An arginine sits on a strand of this MoaD/ThiS family protein, its long, positively charged side chain sharing the binding site with hydrophobic valine, isoleucine and leucine residues. Facing that mixed surface is an antibody Fv, with residues numbered sequentially along each chain. Every structure and binding effect described here is computed, and none has been measured.

The target: MRRQSAGRPAWPYERELAEDVKVKVVVHGHAREYFPDPREEFEYEFTPGERVADMLAAKGIKKELIMRVVAGGASVPLSHELCKGETIILLTPMAGG

The starting antibody: VH: QVQLVQSGAEVKKPGSSVKVSCKASGGIDNDNTVSWVRQAPGQGLEWMGWIIVDYGIPNYAQKFQGRVIITADESSNTAYMELNSLKSEDTAVYYCAKIESYYDLYSDDSSNNGFSIWGQGTMVTVSS VL: DIVLTQTPLSLPVSLGDQASISCRSSQSLDRPYFGTALHWYLQKPGQSPKLLIYKVSNLESGVPDRFSGSGSGTDFTLKISRVEAEDLGVYFCSQSDPDGRVTFGAGTKLELK

Structure prediction before any mutation:
Amino acid sequence: MRRQSAGRPAWPYERELAEDVKVKVVVHGHAREYFPDPREEFEYEFTPGERVADMLAAKGIKKELIMRVVAGGASVPLSHELCKGETIILLTPMAGG
Amino acid sequence: QVQLVQSGAEVKKPGSSVKVSCKASGGIDNDNTVSWVRQAPGQGLEWMGWIIVDYGIPNYAQKFQGRVIITADESSNTAYMELNSLKSEDTAVYYCAKIESYYDLYSDDSSNNGFSIWGQGTMVTVSS
Amino acid sequence: DIVLTQTPLSLPVSLGDQASISCRSSQSLDRPYFGTALHWYLQKPGQSPKLLIYKVSNLESGVPDRFSGSGSGTDFTLKISRVEAEDLGVYFCSQSDPDGRVTFGAGTKLELK
């Protein structure tokens, strides 16, 4: 069974895997200019169980450039697990650029 | 323990604006996010928006988008809420509120995200 | 916009009664790992709201253990095992969505019969 088709099963494979496992990422602060892709805003598709720290690594963003992460209206640690439909705000240093 | 102290009561005419301040003092709290919530007399609570104080980044409830301006002065730990084009239905007590958060970027810490700290409220009366 | 519907709007009780207040959301509040951001507040006349229960079932510091919260998905409940006079007032539920936007229920007034 390819990742097949039962119940269809319990297995409409590609659609379940492709459904909305994305977060919106918004970046503030001067140190954004040191990111490999310094865009102010992007979407990130993630694997369930993935954390903010894993996302930073996947994007090549040094975690030392991050002062604070805000998700769901609250400050969260880098160990925060990503949830679909979230907005993740990455706050970088405002000075010292 | 953090305290939120708000500016005093205001009486305003329709069509004018009001700006309420909310100063955080005392205690240590490394989450600089402040929300604004209002309550018309005899009515329920209505969230207006929040601000990340140290970065000056607001987020507004859709109902108030375009009429409310939330700002902050990080150096004084003060947030402000300005409501424009006042109507009689804007008569309310305006509260600032904070989430108590134990923020450590590198920890596995799970924080409370309810509004555990509230200002004393500012009555704004809009009448002709 | 997530709408929270509280029932009942008024709950008359005698002291010592068990009380139960419902909060239902217009969509599921389940969020793996982040935790369900469904909270309960008590507001007494002339006072600011006071947080009682955060993330469905966690008692805020200083809240008596006669209060409890439960629920998941769209259905949440606050219970008071034996109502005392200090428990009278208006109870609000609230939620915070993934964008950090907050909504409140309309409130349930707990009052003496």

Each step makes one or more replacements in the working design, meaning the best one so far, and is compared with it.

Is binding lost when light-chain Ser96 goes to Asn? Prediction: no, it's preserved. In CDR-L3, the serine hydrogen-bonds to the backbone of target Gly72, while the larger asparagine only grazes that residue. The bond appears dispensable, but with no gain the serine stays.

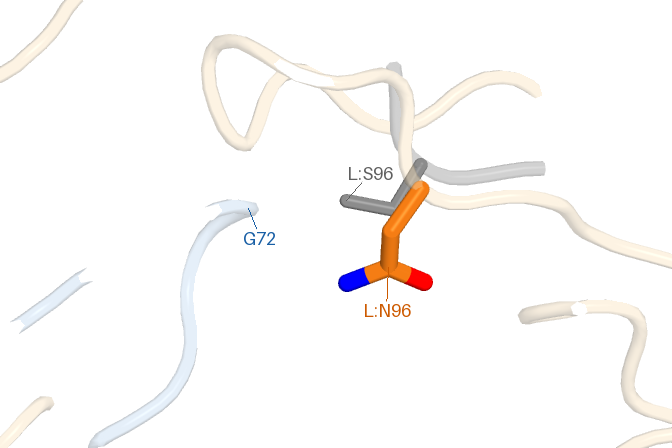
Light-chain Ser96 to Asn beside target Gly72, with the old side chain gray, the new one orange and the target blue. These views use one predicted model apiece and draw its polar contacts as dashes; some don't hold up in repeat predictions, and the text doesn't count them.

Does binding go down after heavy-chain Ile52 to Pro, heavy-chain Leu105 to Ala and light-chain Asp97 to Asn? Prediction: yes, it goes down sharply. Ile52 in CDR-H2 rests against target Val70, Ile89 and Leu91. Leu105 in CDR-H3 lies against target Leu78, and their backbones share a hydrogen bond, whereas Asp97 only brushes target Gly72.

The variant cannot be placed reliably on the target, so its contacts are unknown. Proline restricts the backbone and alanine removes hydrophobic bulk, making both plausible causes.

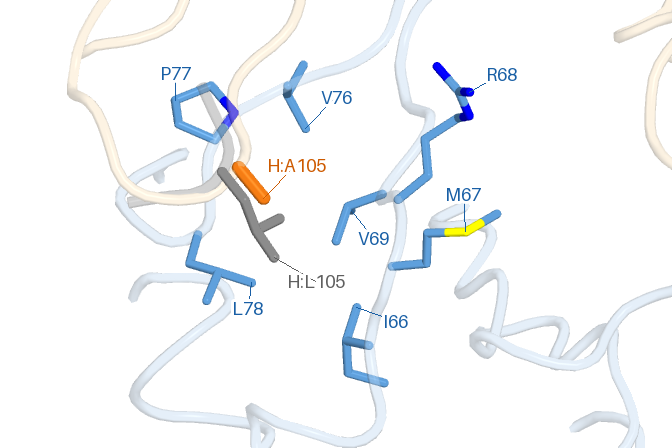
Heavy-chain Leu105 to Ala, with target residues including Arg68, Pro77 and Leu78.

If we take light-chain Phe34 to Asp, do we lose affinity? Prediction: no, affinity is kept. The CDR-L1 ring leans on target His80. Aspartate gives up that contact and puts a negative charge near target Glu86, which sounds costly, so the contacts don't explain this tolerance. The working design keeps its phenylalanine.

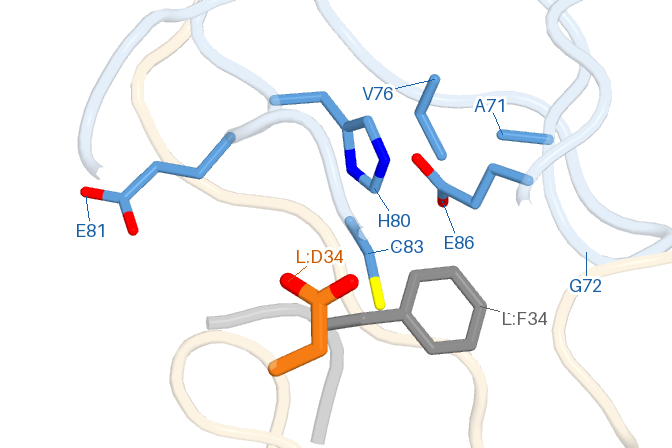
Light-chain Phe34 to Asp near target His80, Cys83 and Glu86.

Do heavy-chain Tyr55 to Arg, heavy-chain Tyr103 to Asn and light-chain Tyr33 to Ile together impair binding? Prediction: yes, severely. Tyr55 in CDR-H2 covers target Leu91, Thr92 and Met94 and hydrogen-bonds to the Thr92 backbone. Tyr103 in CDR-H3 lies along target Arg68, Ser75 and Val76, bonding to the backbone of target Val69, while Tyr33 in CDR-L1 meets target Glu81.

No dependable model of the new complex emerges. Losing these broad aromatic surfaces together may be too much, though no single replacement can take the blame.

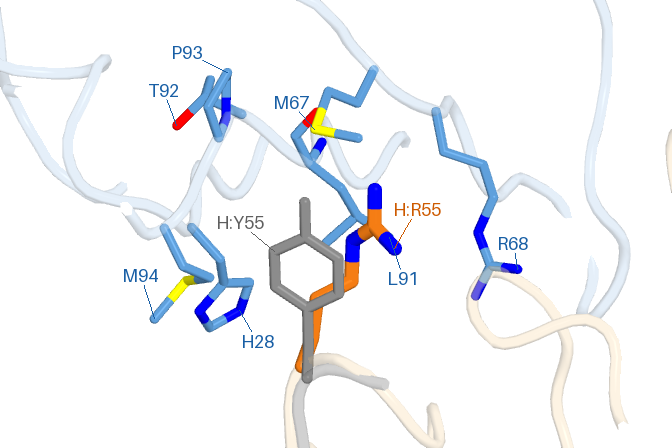
Heavy-chain Tyr55 to Arg, overlaid on the earlier design's pose, near target Leu91, Thr92 and Met94.

How would heavy-chain Thr33 to Arg, Tyr55 to Ile and Leu105 to Thr change engagement with the target? Prediction: they weaken it greatly. Thr33 in CDR-H1 just reaches target Arg68 and Gly73, so an arginine there could bring crowding and charge repulsion. The other replacements remove the ring over target Leu91 and put a smaller, more polar side chain by target Leu78. These explanations are tentative, because the variant's position on the target is uncertain.

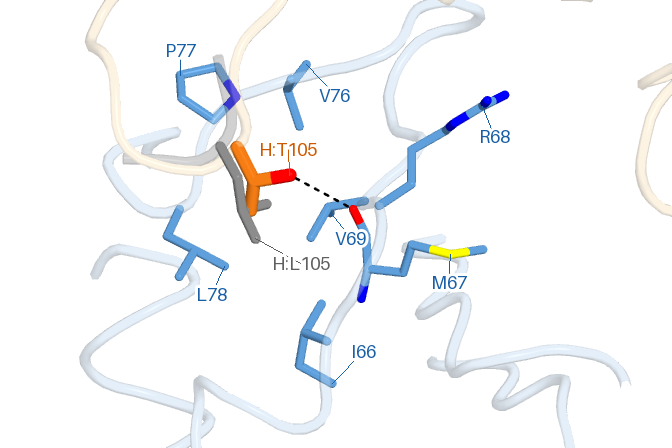
Heavy-chain Leu105 to Thr, with target Arg68, Val76 and Leu78 among its neighbors.

What happens to binding if we go with heavy-chain Tyr55 to Phe, heavy-chain Tyr103 to Gly and light-chain Pro98 to Ala? Prediction: it's roughly unchanged. Phe55 lacks the hydroxyl for bonding to target Thr92, but its ring nestles against target His28, Met67, Leu91 and Met94. Ala98 touches target Glu86, as the proline does.

Gly103 makes no lasting contact, and light-chain Ser96 loses its bond to target Gly72. Tyr103 may matter less than its contacts suggest, or the other replacements may compensate. None is carried forward.

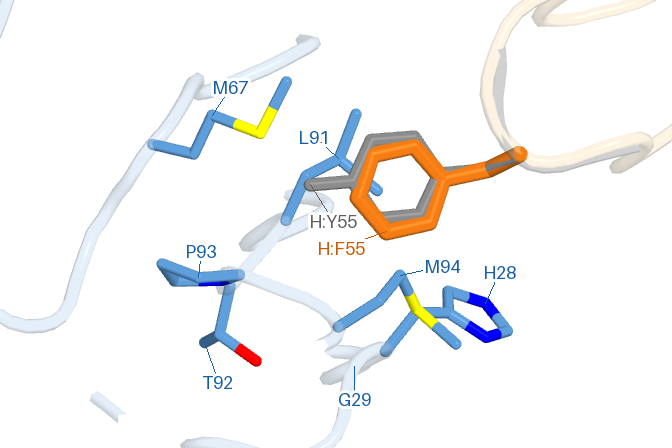
Heavy-chain Tyr55 to Phe among target His28, Met67, Leu91 and Met94.

Is binding lost with heavy-chain Ile57 to Val? Prediction: no, it's preserved. Both branched hydrophobic side chains reach target His28 from CDR-H2, so the extra carbon of isoleucine seems to add little. The working design stays as it is.

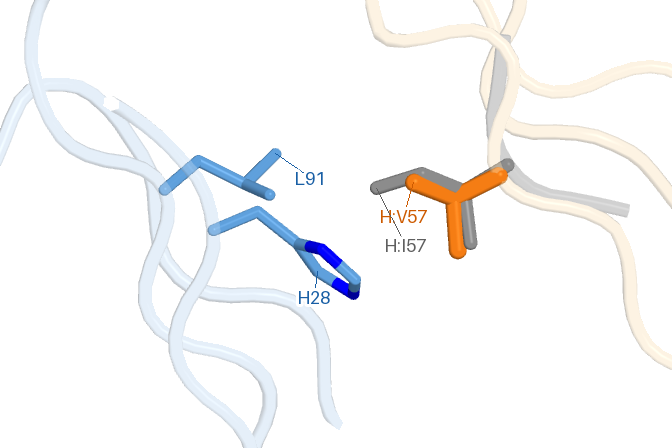
Heavy-chain Ile57 to Val beside target His28 and Leu91.

After heavy-chain Asp54 to Trp, Tyr55 to Phe and Ser107 to Tyr, does binding go down? Prediction: yes, a long way. Asp54 in CDR-H2 forms a salt bridge with target Arg68, which tryptophan trades for contact with target Met67. In CDR-H3, position 107 loses its backbone hydrogen bond to target Ser79. Heavy-chain Trp50 also comes away from target Val70.

Phe55 makes the same contacts as when it was tolerated earlier, which points suspicion toward positions 54 and 107.

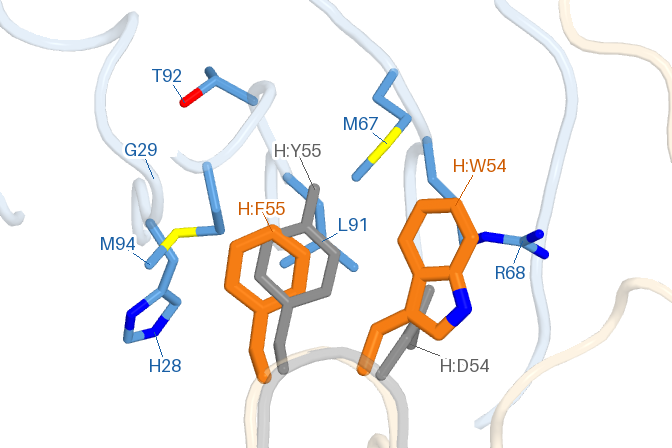
Heavy-chain Tyr55 to Phe and Asp54 to Trp, with target His28, Met67, Arg68 and Leu91.

If we make heavy-chain Ile52 to Met, heavy-chain Tyr55 to Asp and light-chain Phe34 to Tyr, do we lose affinity? Prediction: yes, affinity falls. Met52 keeps target Val70 and Leu91 but exchanges Ile89 for Arg68. Asp55 hydrogen-bonds to target His28 and still touches Leu91, while letting go of Thr92 and Met94. Tyr34 keeps target His80, adding contact with Cys83 and a bond to the Ala71 backbone.

New hydrogen bonds don't guarantee a gain. One possible cost is stripping water from a charged aspartate beside a hydrophobic surface.

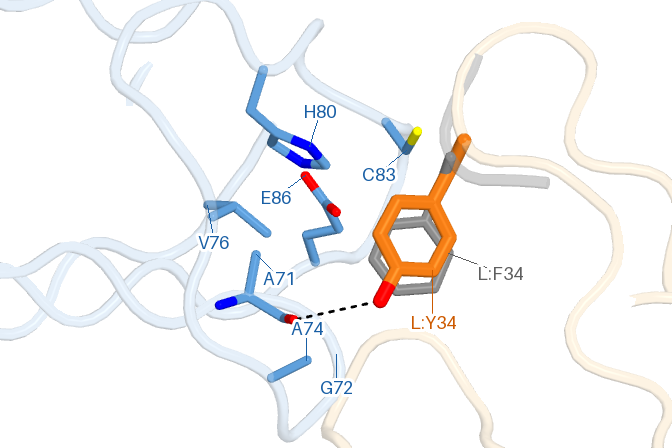
Light-chain Phe34 to Tyr near target Ala71, His80 and Cys83.

Does light-chain Asp99 to Asn impair binding? Prediction: no, binding is left intact. The neutral amide preserves this CDR-L3 position's hydrogen bond to target Thr87, and light-chain Arg31 picks up contact with target Cys83. The negative charge seems unnecessary, but removing it this way brings no clear advantage and is not adopted.

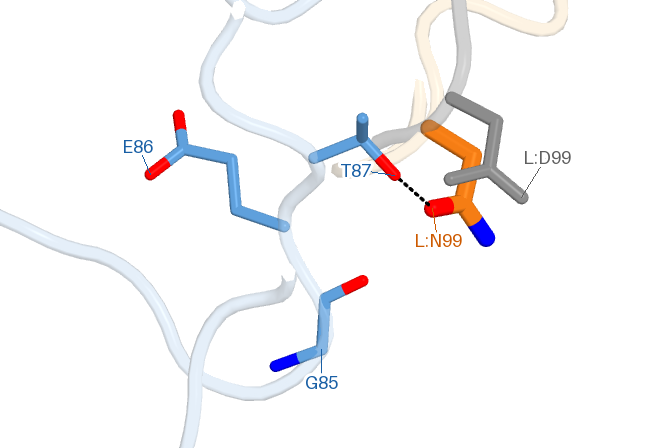
Light-chain Asp99 to Asn beside target Gly85, Glu86 and Thr87.

How would heavy-chain Asp54 to Tyr, Asp104 to Asn and Asp109 to Glu change engagement? Prediction: they weaken it substantially. Positions 104 and 109 in CDR-H3 only skim target Pro77, before and after. Tyr54, however, gives up the salt bridge to target Arg68 and finds no stable partner. That lost charge pair is the likeliest cause, although effects on the shape of CDR-H3 cannot be excluded.

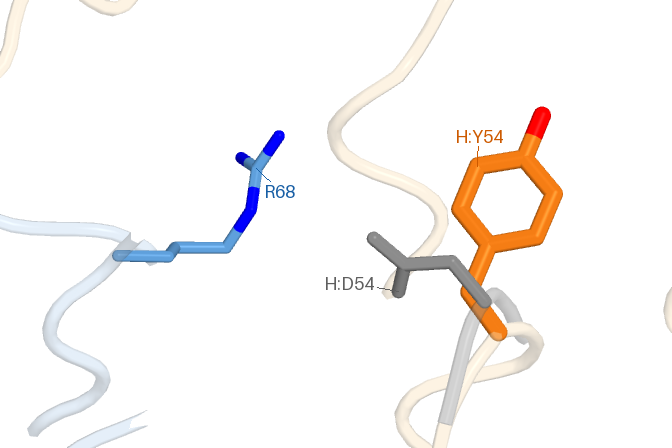
Heavy-chain Asp54 to Tyr beside target Arg68.

What happens to binding with heavy-chain Asp108 to Ser? Prediction: very little changes. The CDR-H3 aspartate hydrogen-bonds to target Ser79, which the shorter serine hardly reaches. Water may readily substitute for such a bond. The working design retains the aspartate.

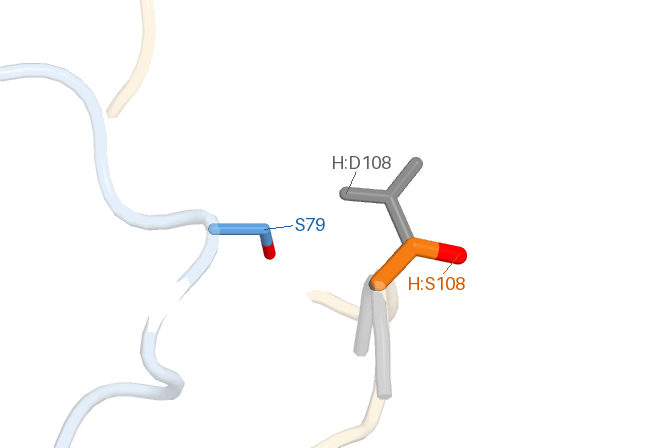
Heavy-chain Asp108 to Ser next to target Ser79.

Is binding lost with heavy-chain Pro58 to Thr, heavy-chain Asn112 to Tyr and light-chain Asp99 to Thr? Prediction: no, it improves, and all three join the working design. Position 58 in CDR-H2 has no persistent target contact either way. Tyr112 in CDR-H3 gains a light touch on target Ala74, while Thr99 drops the hydrogen bond to target Thr87 and only brushes it and Gly85.

Other contacts shift too. Heavy-chain Tyr55 gains target His28, heavy-chain Ile57 gains target Ile89 and light-chain Arg31 gains target Cys83, while heavy-chain Trp50 leaves target Val70. The loops may be settling into a better fit, but the credit belongs to the set.

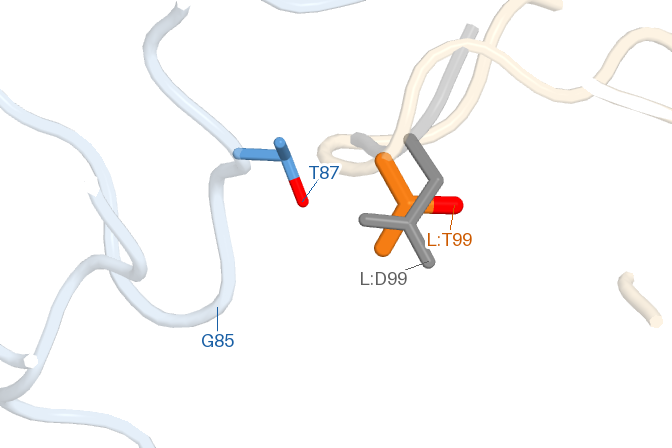
Light-chain Asp99 to Thr near target Gly85 and Thr87.

Does binding go down after heavy-chain Asp54 to Glu, heavy-chain Ile57 to Phe and light-chain Tyr33 to Asn? Prediction: yes, it goes down. Glu54 keeps the negative charge yet loses the salt bridge to target Arg68, suggesting that side-chain length matters to this pairing. Phe57 holds target Ile89 but swaps His28 for Val26.

Light-chain Tyr33 now spans target Ser79, His80 and Glu81, of which asparagine retains only Glu81. Neighboring light-chain Phe34 also loses target Pro77. Any of these changes could contribute, and the set is left behind.

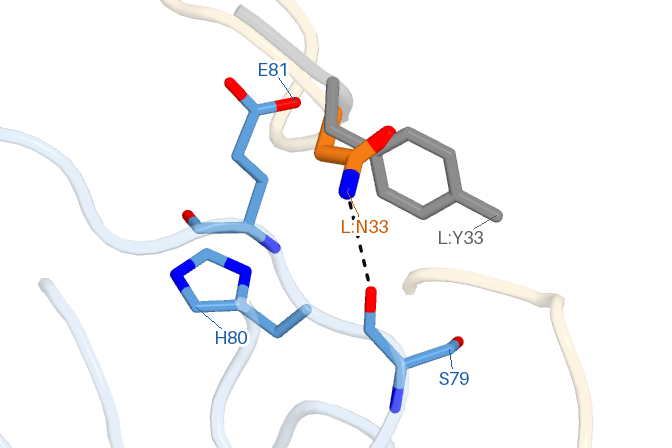
Light-chain Tyr33 to Asn alongside target Ser79, His80 and Glu81.

If we take heavy-chain Thr33 to Ile, do we lose affinity? Prediction: no, we gain it. In the working design this threonine has no steady hold on the target, whereas isoleucine fits against target Val70 and Ala74. Exchanging a hydroxyl for a larger hydrocarbon group probably covers that nonpolar patch better, even though light-chain Phe34 loses target Pro77. This replacement comes alone, so it earns the credit and is kept.

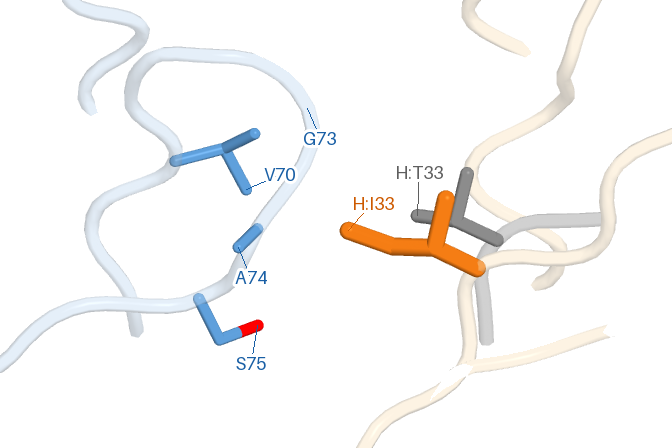
Heavy-chain Thr33 to Ile with target Val70, Gly73, Ala74 and Ser75.

The best design overall carries heavy-chain Thr33 to Ile, Pro58 to Thr and Asn112 to Tyr, plus light-chain Asp99 to Thr. It is predicted to bind far better than the starting antibody.

Its sequence: VH: QVQLVQSGAEVKKPGSSVKVSCKASGGIDNDNIVSWVRQAPGQGLEWMGWIIVDYGITNYAQKFQGRVIITADESSNTAYMELNSLKSEDTAVYYCAKIESYYDLYSDDSSYNGFSIWGQGTMVTVSS VL: DIVLTQTPLSLPVSLGDQASISCRSSQSLDRPYFGTALHWYLQKPGQSPKLLIYKVSNLESGVPDRFSGSGSGTDFTLKISRVEAEDLGVYFCSQSDPTGRVTFGAGTKLELK

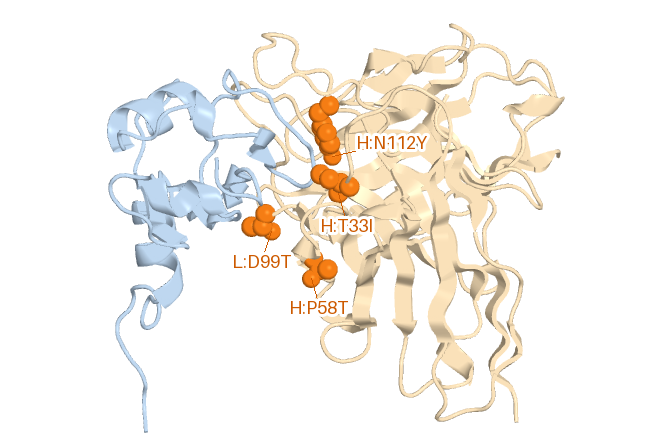
The whole final complex, with the target pale blue, the antibody pale orange and the side chains that differ from the start as orange spheres.

For this target, the predictions favor hydrophobic cover over its Val70, Ala74 and Leu91. Heavy-chain Ile33 is the clearest case, joined by heavy-chain Ile52 and Tyr112. Heavy-chain position 55 appears to suit an aromatic ring over target Leu91 and Met94, and position 57 accepts either isoleucine or valine. Heavy-chain Leu105 and Tyr106 lie against target Leu78, with backbone hydrogen bonds tying CDR-H3 to target Leu78 and Ser79.

The predictions also favor keeping heavy-chain Asp54, since every set that replaces it fares worse. It is never changed alone, however, and its salt bridge is not among the final model's contacts, where target Arg68 bonds to the backbone of heavy-chain Asn30. Light-chain positions 34, 96 and 99 and heavy-chain position 108 look more forgiving. The combinations to avoid, on this computed evidence, are those that replace heavy-chain Ile52 or Asp54, shrink heavy-chain Leu105, or take the ring away from heavy-chain position 55.